The target is a MarR family transcriptional regulator from Actinomycetes.

Target sequence: MADGVRWLDDAERAAWTGYRQMKRALDARVASELTADSGLSEPDYDVLSLLNDSAAPRWCIKDLGTRLLWSPSRTSHHLARMASRGLIDRFPCETDARGTDISLTATGRRAIETAAPAHVESVRRHFIDQLTPTDLADLARITSKVTAHLRSLGQQ

Starting minibinder sequence: MSREQLIDKLENLFYDAFYDLKFKLAKFELGEISAEEYMEAFEEAMAALGAFAEENGFTYEFLMELFGDDLAELIFDYLEVKEEDENQ

A model of the two together, with the target as the first chain:
């Protein structure tokens, strides 16, 4: 016993590596199709869809980044690039001198509304429709369990 | 150049590389570029980041504070591709 490590057994290794390999392959395929269909990256899509589904006309960049699980630096950089492409507008935050608010532009709204149907179809074709209702229920249960554990670590 | 301006440049340098490397990782997964092409792009990006950090007095600890999870993600992706390439 080299180092007291509790190594994964065959079933544990298959689950872990399978999850990792599936995520990489799925992300690559879906992102490639999204870009080919719409010119949007997945981060572009995530921002635009969140803004489009929101009743609020403006978002604080900090709140958007928290919702997307992005660092402040990543959030600021990506939103600046989206703003330069005309997908969002940026405004000084009235309640926080250091803050920035953003809103969806008409161009950004058209982009997400145009992109969403094909993107959903890509996700269905490569993931959802490959799974049974039981598979989907198990996946929802499993991901909720692990996510809850990880979130409890961030609350300390 | 001010410290704040240098940090802005550091962030831009890193996140431009971050998104480029994620794009190239996807191309590698789809068979559009080789493992060697992806790994070379990673190594060049990290060298450029390291050179900029050294020239301007940014420590490794500061880079991890600023980019932590995103930098770890890039390193993990690289190591996985390298391991897969070595097993072929």
């Amino acid at each position: 016993m080299a180092d007291g490590v509790r190594w994964l057994d065959d079933a544990e290794r298959a689950a872990w590596t399978g999850y990792r390999q599936m995520k990489r392959a799925l992300d690559a395929r879906v992102a490639s199709e999204l870009t080919a269909d719409s010119g949007l990256s997945e981060p572009d899509y995530d921002v635009l869809s969140l803004l489009n589904d929101s009743a609020a006309p403006r978002w604080c960049i900090k709140d958007l980044g928290t919702r997307l699980l992005w660092s402040p630096s990543r959030t600021s950089h990506h939103l600046a690039r989206m703003a330069s492409r005309g997908l969002i507008d940026r405004f000084p935050c009235e309640t926080d001198a250091r803050g920035t608010d953003i809103s969806l532009t008409a161009t950004g709204r058209r982009a997400i509304e145009t992109a969403a149907p094909a993107h959903v179809e890509s996700v269905r074709r490569h993931f959802i429709d490959q799974l049974t209702p039981t598979d989907l229920a198990d996946l929802a249960r499993i991901t909720s369990k692990v996510t809850a554990h990880l979130r409890s670590l961030g609350q300390q | 150049m001010s410290r704040e301006q240098l940090i802005d440049k550091l962030e831009n340098l890193f996140y431009d590389a971050f998104y480029d490397l994620k794009f190239k990782l996807a191309k590698f997964e789809l068979g559009e570029i080789s493992a060697e092409e992806y790994m070379e792009a990673f190594e060049e990006a990290m060298a450029a980041l390291g050179a900029f950090a050294e020239e301007n007095g940014f420590t490794y600890e500061f880079l991890m504070e600023l980019f932590g999870d995103d930098l770890a993600e890039l390193i993990f992706d690289y190591l996985e591709v390298k391991e897969e390439d070595e097993n072929q």

Every structure and binding effect described here was predicted by computation, not measured.

The first mutant carried L30I and E80K, and its computed binding was far weaker than that of the starting design, which remained the template. Binder L30 had rested against target A28 and R29, while binder E80 had formed salt bridges with target R20 and R24. The mutant could not be placed reliably on the target. A lysine facing arginines suggests charge repulsion, although the branched isoleucine may also have fitted poorly.

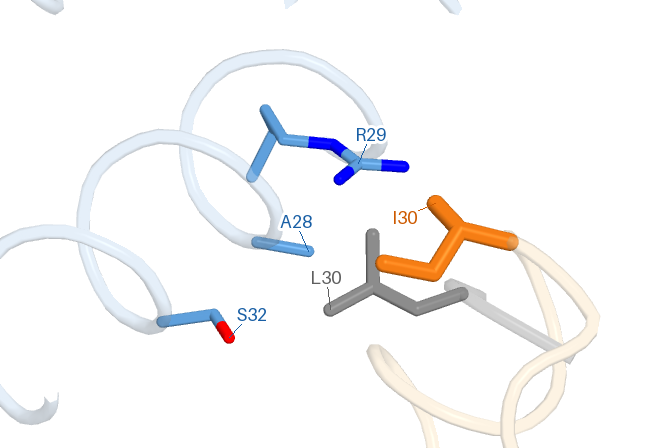
L30I beside target A28, R29 and S32, with the old side chain gray, the new one orange and target residues blue. Throughout, dashed lines are the polar contacts of just the one model drawn; only those that persist from model to model count as bonds in the text.

All told, the Y15H, Y19D mutant was predicted to bind about as well as the template, and it was not kept. Histidine preserved binder Y15's packing against target S73, R74 and H77, with a hydrogen bond to S73 instead of S71. Aspartate gave up binder Y19's packing against target P43, H77 and H78 and its hydrogen bond to R74, and only grazed H77 and R81. Retaining a ring and adding negative charge near arginines may have cushioned those losses.

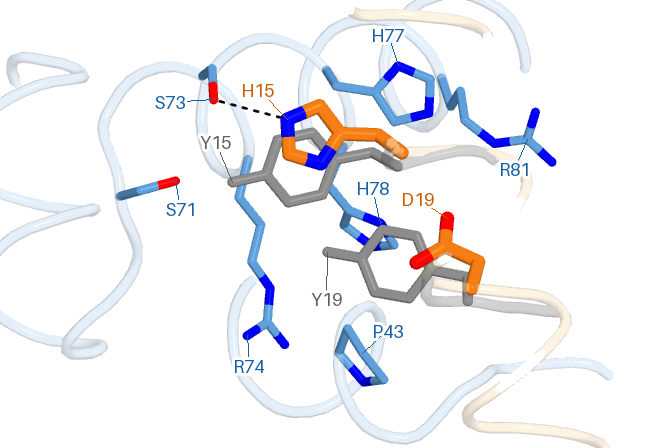
Y15H and Y19D among target P43, S71, S73, R74, H77, H78 and R81.

The model suggested that Y15L with D16A left affinity far lower than before, so the template stood. Binder Y15 had lain across target S73, R74 and H77, and binder D16 had made a hydrogen bond to target H77 and a salt bridge with R81. No trustworthy bound arrangement emerged. Leucine lacks a flat ring and alanine lacks a charge, so either swap could have undermined this patch.

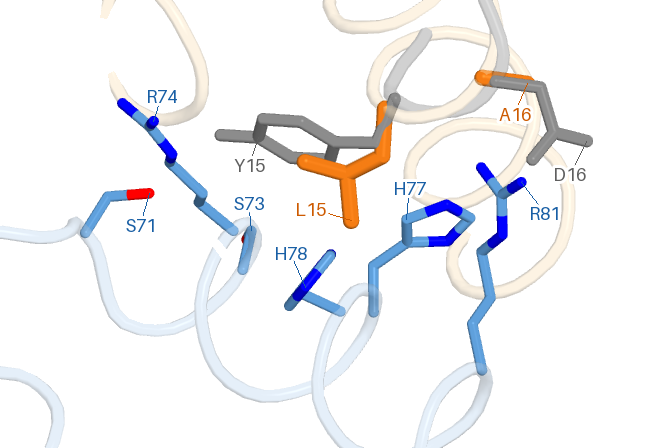
Y15L and D16A laid onto the template's pose, near target S73, R74, H77 and R81.

The F18Y, A26D, E29V mutant was a stronger predicted binder than the template and replaced it. Binder Y18 still leaned on target R74, and its new hydroxyl allowed a hydrogen bond to that arginine. Binder D26 touched target A28 as alanine had. Binder V29 kept the packing against target R24 and A28 but lost the salt bridge to R24, which was evidently dispensable in this combination. The added hydrogen bond is a plausible benefit, but no swap was tested alone.

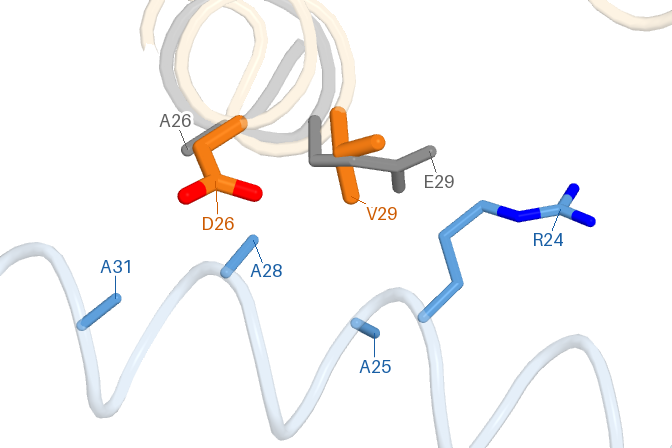
E29V and A26D beside target R24, A25, A28 and A31.

Computed binding for N12D with D69Q was essentially unaltered, and the template was retained. Binder N12 had packed against target H77 and hydrogen-bonded to it, whereas D12 only brushed it. Binder position 69, previously without a stable partner, came just within reach of target L69 and S71. A small loss and a small gain may have cancelled, or neither may have mattered much.

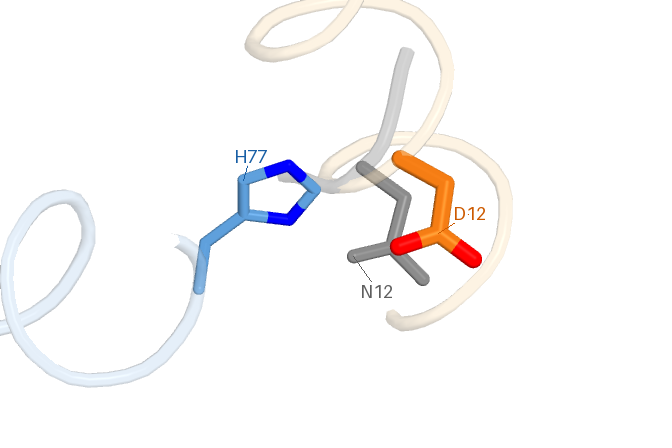
N12D next to target H77.

Taken together, Y18R, K27E and E80D gave a mutant expected to bind far more weakly, and it was dropped. In the template, binder Y18 had engaged target R74, binder K27 had skimmed target S32, and binder E80 had paired with target R20 and R24. With the mutant's placement uncertain, only chemistry offers an explanation. R18 would put positive charge beside an arginine, and D80, though still acidic, is a carbon shorter and might not reach its partners.

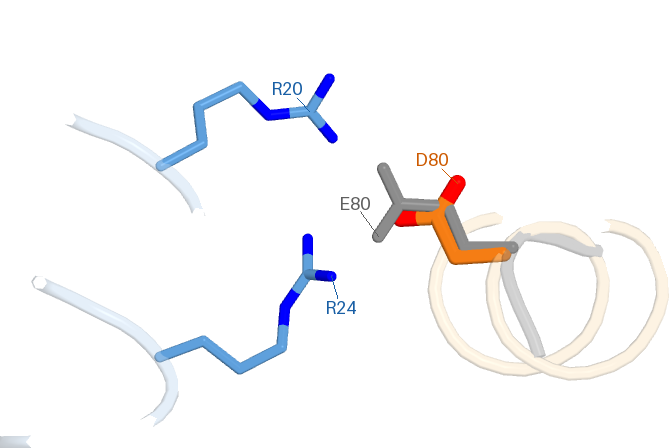
E80D laid onto the template's pose, facing target R20 and R24.

According to the model, Y15K, F76M and E80K left affinity much lower, and none was carried forward. Binder F76 had been only marginally in touch with target R20, but binder Y15 had covered target S73, R74 and H77, and binder E80 had bridged to target R20 and R24. No dependable complex was found. Lysines at both arginine-bearing patches probably added repulsion while removing useful contacts.

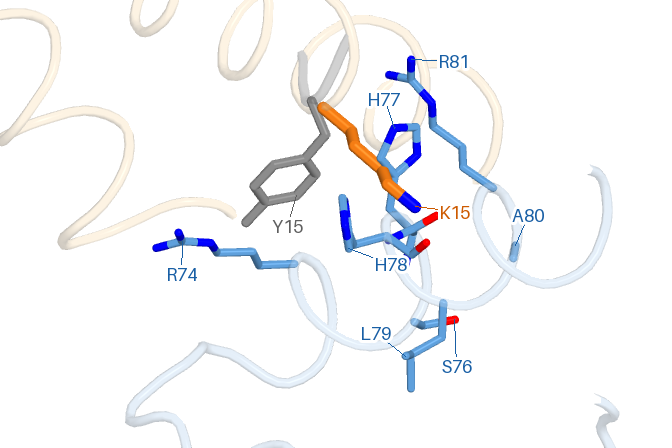
Y15K laid onto the template's pose, near target R74, H77, H78 and R81.

The N12D, Y19F mutant was modelled as a stronger binder and became the template. Without the hydroxyl, binder F19 lost the hydrogen bond to target R74, but its ring packed against R74 as well as P43, H77 and H78. Binder D12 this time preserved asparagine's hydrogen bond and packing with target H77. N12D had brought no gain alongside D69Q, which hints at a role for F19, though the swaps may have worked together.

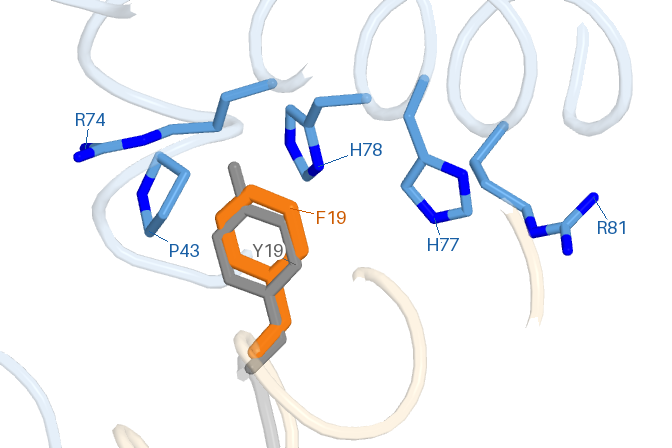
Y19F among target P43, R74, H77, H78 and R81.

For F19D with F28Y, the computation gave tighter binding, and both swaps entered the template. Binder D19 surrendered the ring's packing and only grazed target H77 and H78, while binder position 28 made no lasting contact before or after. Elsewhere, binder D77 gained a salt bridge with target R24, and binder V81 and E84 settled against target R24 and Q21, respectively. Binder D70 lost its salt bridge to target R74. The local contacts do not explain the gain; a shift of the binder's third helix or better overall charge complementarity might.

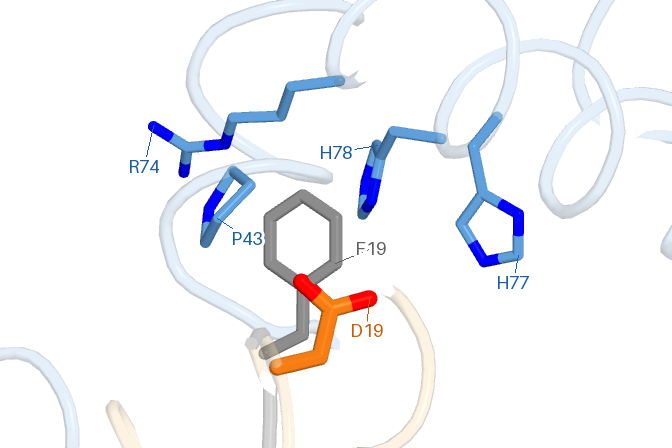
F19D beside target P43, R74, H77 and H78.

Overall, the D12N, D19N, D26V mutant was predicted to bind much more weakly and was set aside. Binder N12 lost the hydrogen bond and close packing with target H77. Binder N19 stayed at the fringe of target H77 and H78, and binder V26 still met target A28. The recently gained contacts of binder D77, V81 and E84 vanished, although others appeared, including a salt bridge from E84 to target R24. Every swap removed an acid, so reduced attraction to this arginine-rich surface is a reasonable inference.

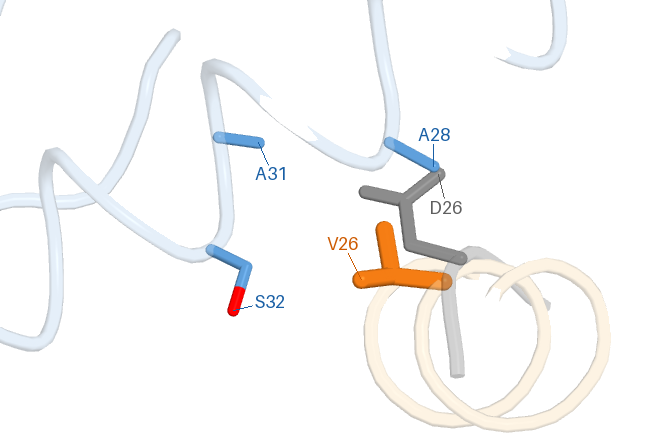
D26V beside target A28, A31 and S32.

The model put affinity far lower after D26I and D70K, leaving the template unchanged. Binder D26 had sat against target A28, and binder D70 had hydrogen-bonded to target S71. The mutant had no well-defined position on the target. Since D70 had paired with target R74 in earlier designs, a lysine there may have been repelled. A bulkier, uncharged residue at binder position 26 could also have contributed.

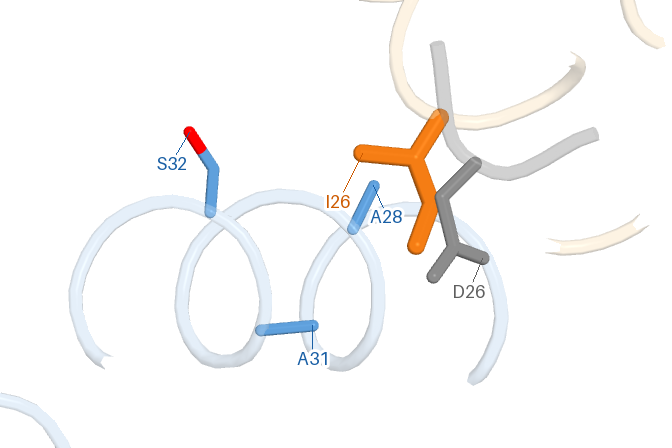
D26I beside target A28, A31 and S32.

The E11D, D12R, Y15R mutant was a far weaker predicted binder than the template and was discarded. Binder E11 had only skirted target S73 and H77, but binder D12 had hydrogen-bonded to H77, and binder Y15 had packed along target S73, R74 and H77. The new contacts could not be assigned reliably. Arginines placed near target R74 and R81 would probably be repelled, compounding the loss of the ring.

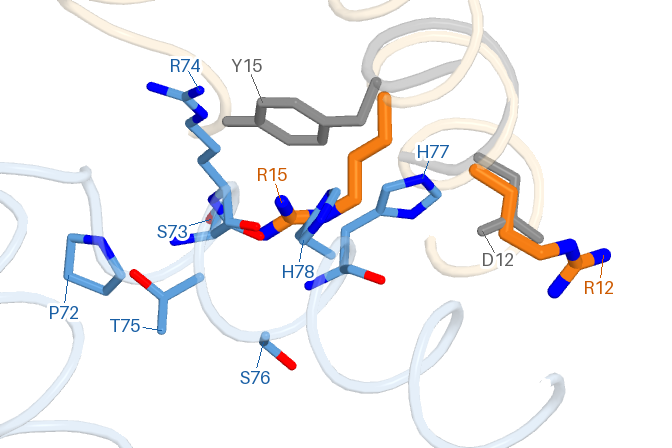
Y15R and D12R laid onto the template's pose, near target S73, R74, H77 and H78.

Computed for E11A, F67Y and D69Q was tighter binding, and this mutant became the template. Binder positions 67 and 69 had lacked stable partners; now Y67 rested on target S73 and Q69 on target S71. Binder A11 remained peripheral. Nearby, the backbone of binder L66 hydrogen-bonded to target S73, binder Y15 bonded to the backbone of target R74, and binder D12 gained a salt bridge with target R81. Binder D16 lost its hydrogen bond to target H77, and binder D77 and V81 let go of target R24. A closer fit around target S71 and S73 may have outweighed those losses, though no single swap can be credited.

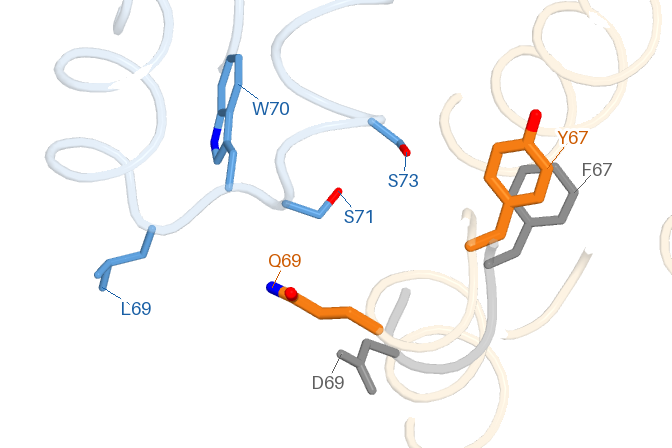
D69Q and F67Y beside target L69, W70, S71 and S73.

On balance, the V29I, L49I, D77I mutant was expected to bind much like the template, which stayed in place. Binder I29 touched target R24 and A28 just as valine had, suggesting room for a slightly larger hydrophobic side chain. Binder positions 49 and 77 had no persistent target contact in either design. Binder E80 lost its salt bridge to target R24, and binder K22 approached the like-charged target R74, with no evident net cost.

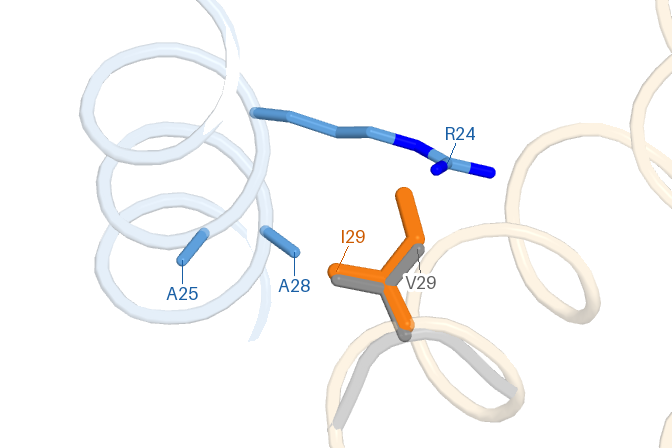
V29I beside target R24, A25 and A28.

The model suggested that S34T and E54A left affinity about where it was, and neither was adopted. Binder position 34 lay in a loop and position 54 in the second helix. Neither engaged the target before or after, which probably explains why even removing an acid made little difference here.

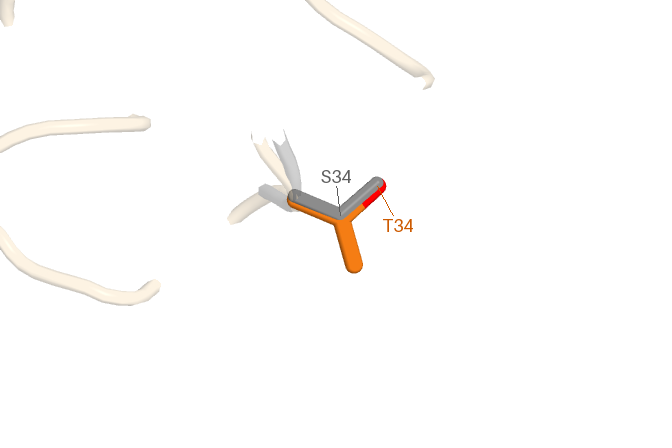
S34T on the binder, with no target residue close enough to be drawn.

The D12Q, Y15Q, L66S mutant was modelled as a much weaker binder than the template and was not kept. Binder Q12 lost aspartate's hydrogen bond to target H77 and salt bridge with R81. Binder Q15 still touched target R74 and H77 and hydrogen-bonded to S73, but lacked tyrosine's bond to the R74 backbone. Binder S66 no longer made the backbone bond to target S73, perhaps because the side chain had helped position the helix. A new salt bridge from binder D19 to target R81 apparently could not compensate.

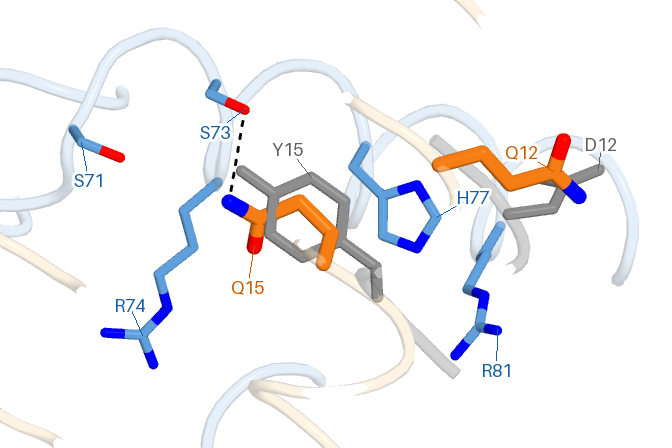
Y15Q and D12Q among target S71, S73, R74, H77 and R81.

Computed binding for Y15T, Y18F and L30A was far weaker, so the template held. No reliable complex emerged, but each swap trimmed an interface side chain. Threonine could hardly span target S73, R74 and H77 as binder Y15 had. Phenylalanine lacked the hydroxyl that binder Y18 offered target R74, and alanine had less reach toward target A28 and R29 than binder L30.

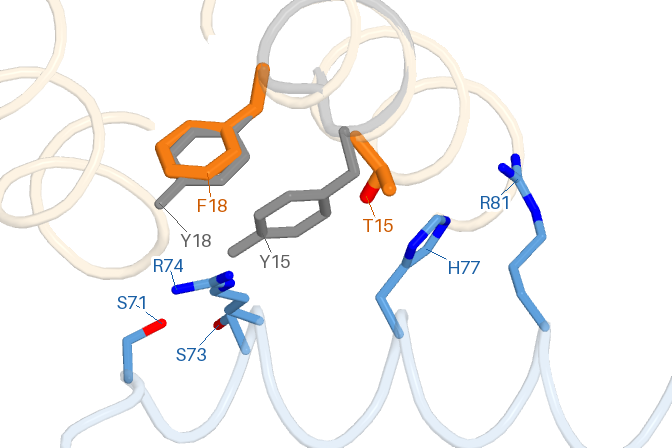
Y15T and Y18F laid onto the template's pose, near target S73, R74 and H77.

All told, the D70S, E80A mutant was predicted to bind far more weakly and was not adopted. Binder S70 lost the hydrogen bond to target S71. Binder A80 merely brushed target R24, where glutamate had formed salt bridges with R20 and R24. The links from binder D12, Y18 and L66 to target R81, R74 and S73, respectively, also lost their salt bridge or hydrogen bond, suggesting that one or both acids had helped seat the whole interface.

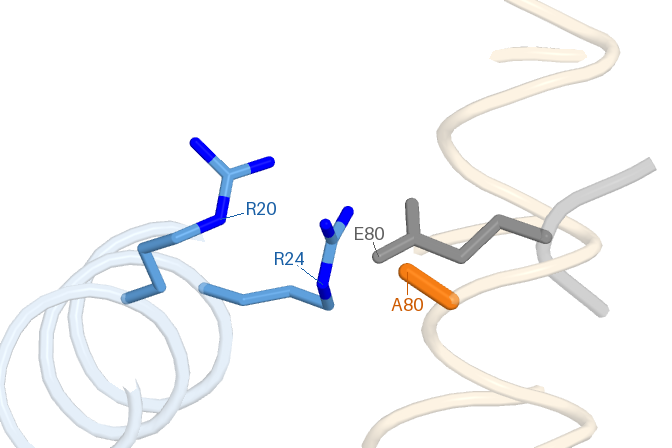
E80A facing target R20 and R24.

The best design overall was the template established by E11A, F67Y and D69Q, with far stronger predicted binding than the start. It also carried N12D, F18Y, Y19D (by way of F19), A26D, F28Y and E29V.

Final sequence: MSREQLIDKLADLFYDAYDDLKFKLDKYVLGEISAEEYMEAFEEAMAALGAFAEENGFTYEFLMELYGQDLAELIFDYLEVKEEDENQ

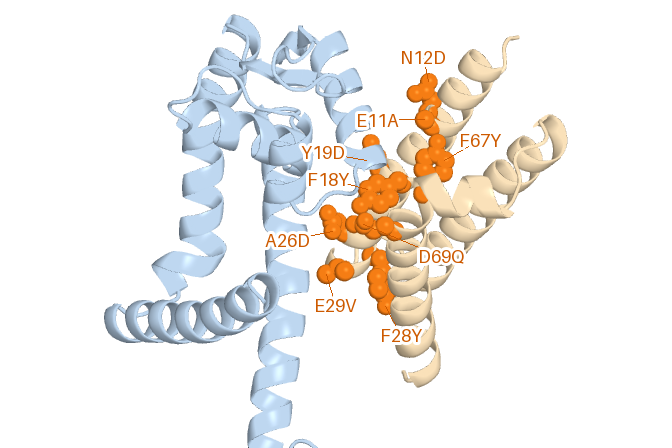
The final complex, with the target pale blue, the binder pale orange and side chains that differ from the start as orange spheres.

The predictions favored a binder that met this arginine-rich target with acids and aromatic rings from its first and third helices. On the first, that meant D12 and D16 near target H77 and R81, a ring at position 15 across target S73, R74 and H77, and Y18 against target R74. Farther along, binder D26 and the hydrophobic V29 and L30 gathered around target A28. Binder position 19 did not need a ring. On the third helix, the favored arrangement set the L66 backbone, Y67, Q69 and D70 against target S71 and S73, with binder E80 reaching target R20 and R24 and binder E84 also pairing with R24.

The predictions argued against adding lysine or arginine opposite the target's arginines, stripping acids from the interface, shortening binder E80, or replacing binder Y15 with a nonaromatic residue. Because every mutant combined swaps, these preferences describe recurring patterns and leave each residue's separate contribution uncertain.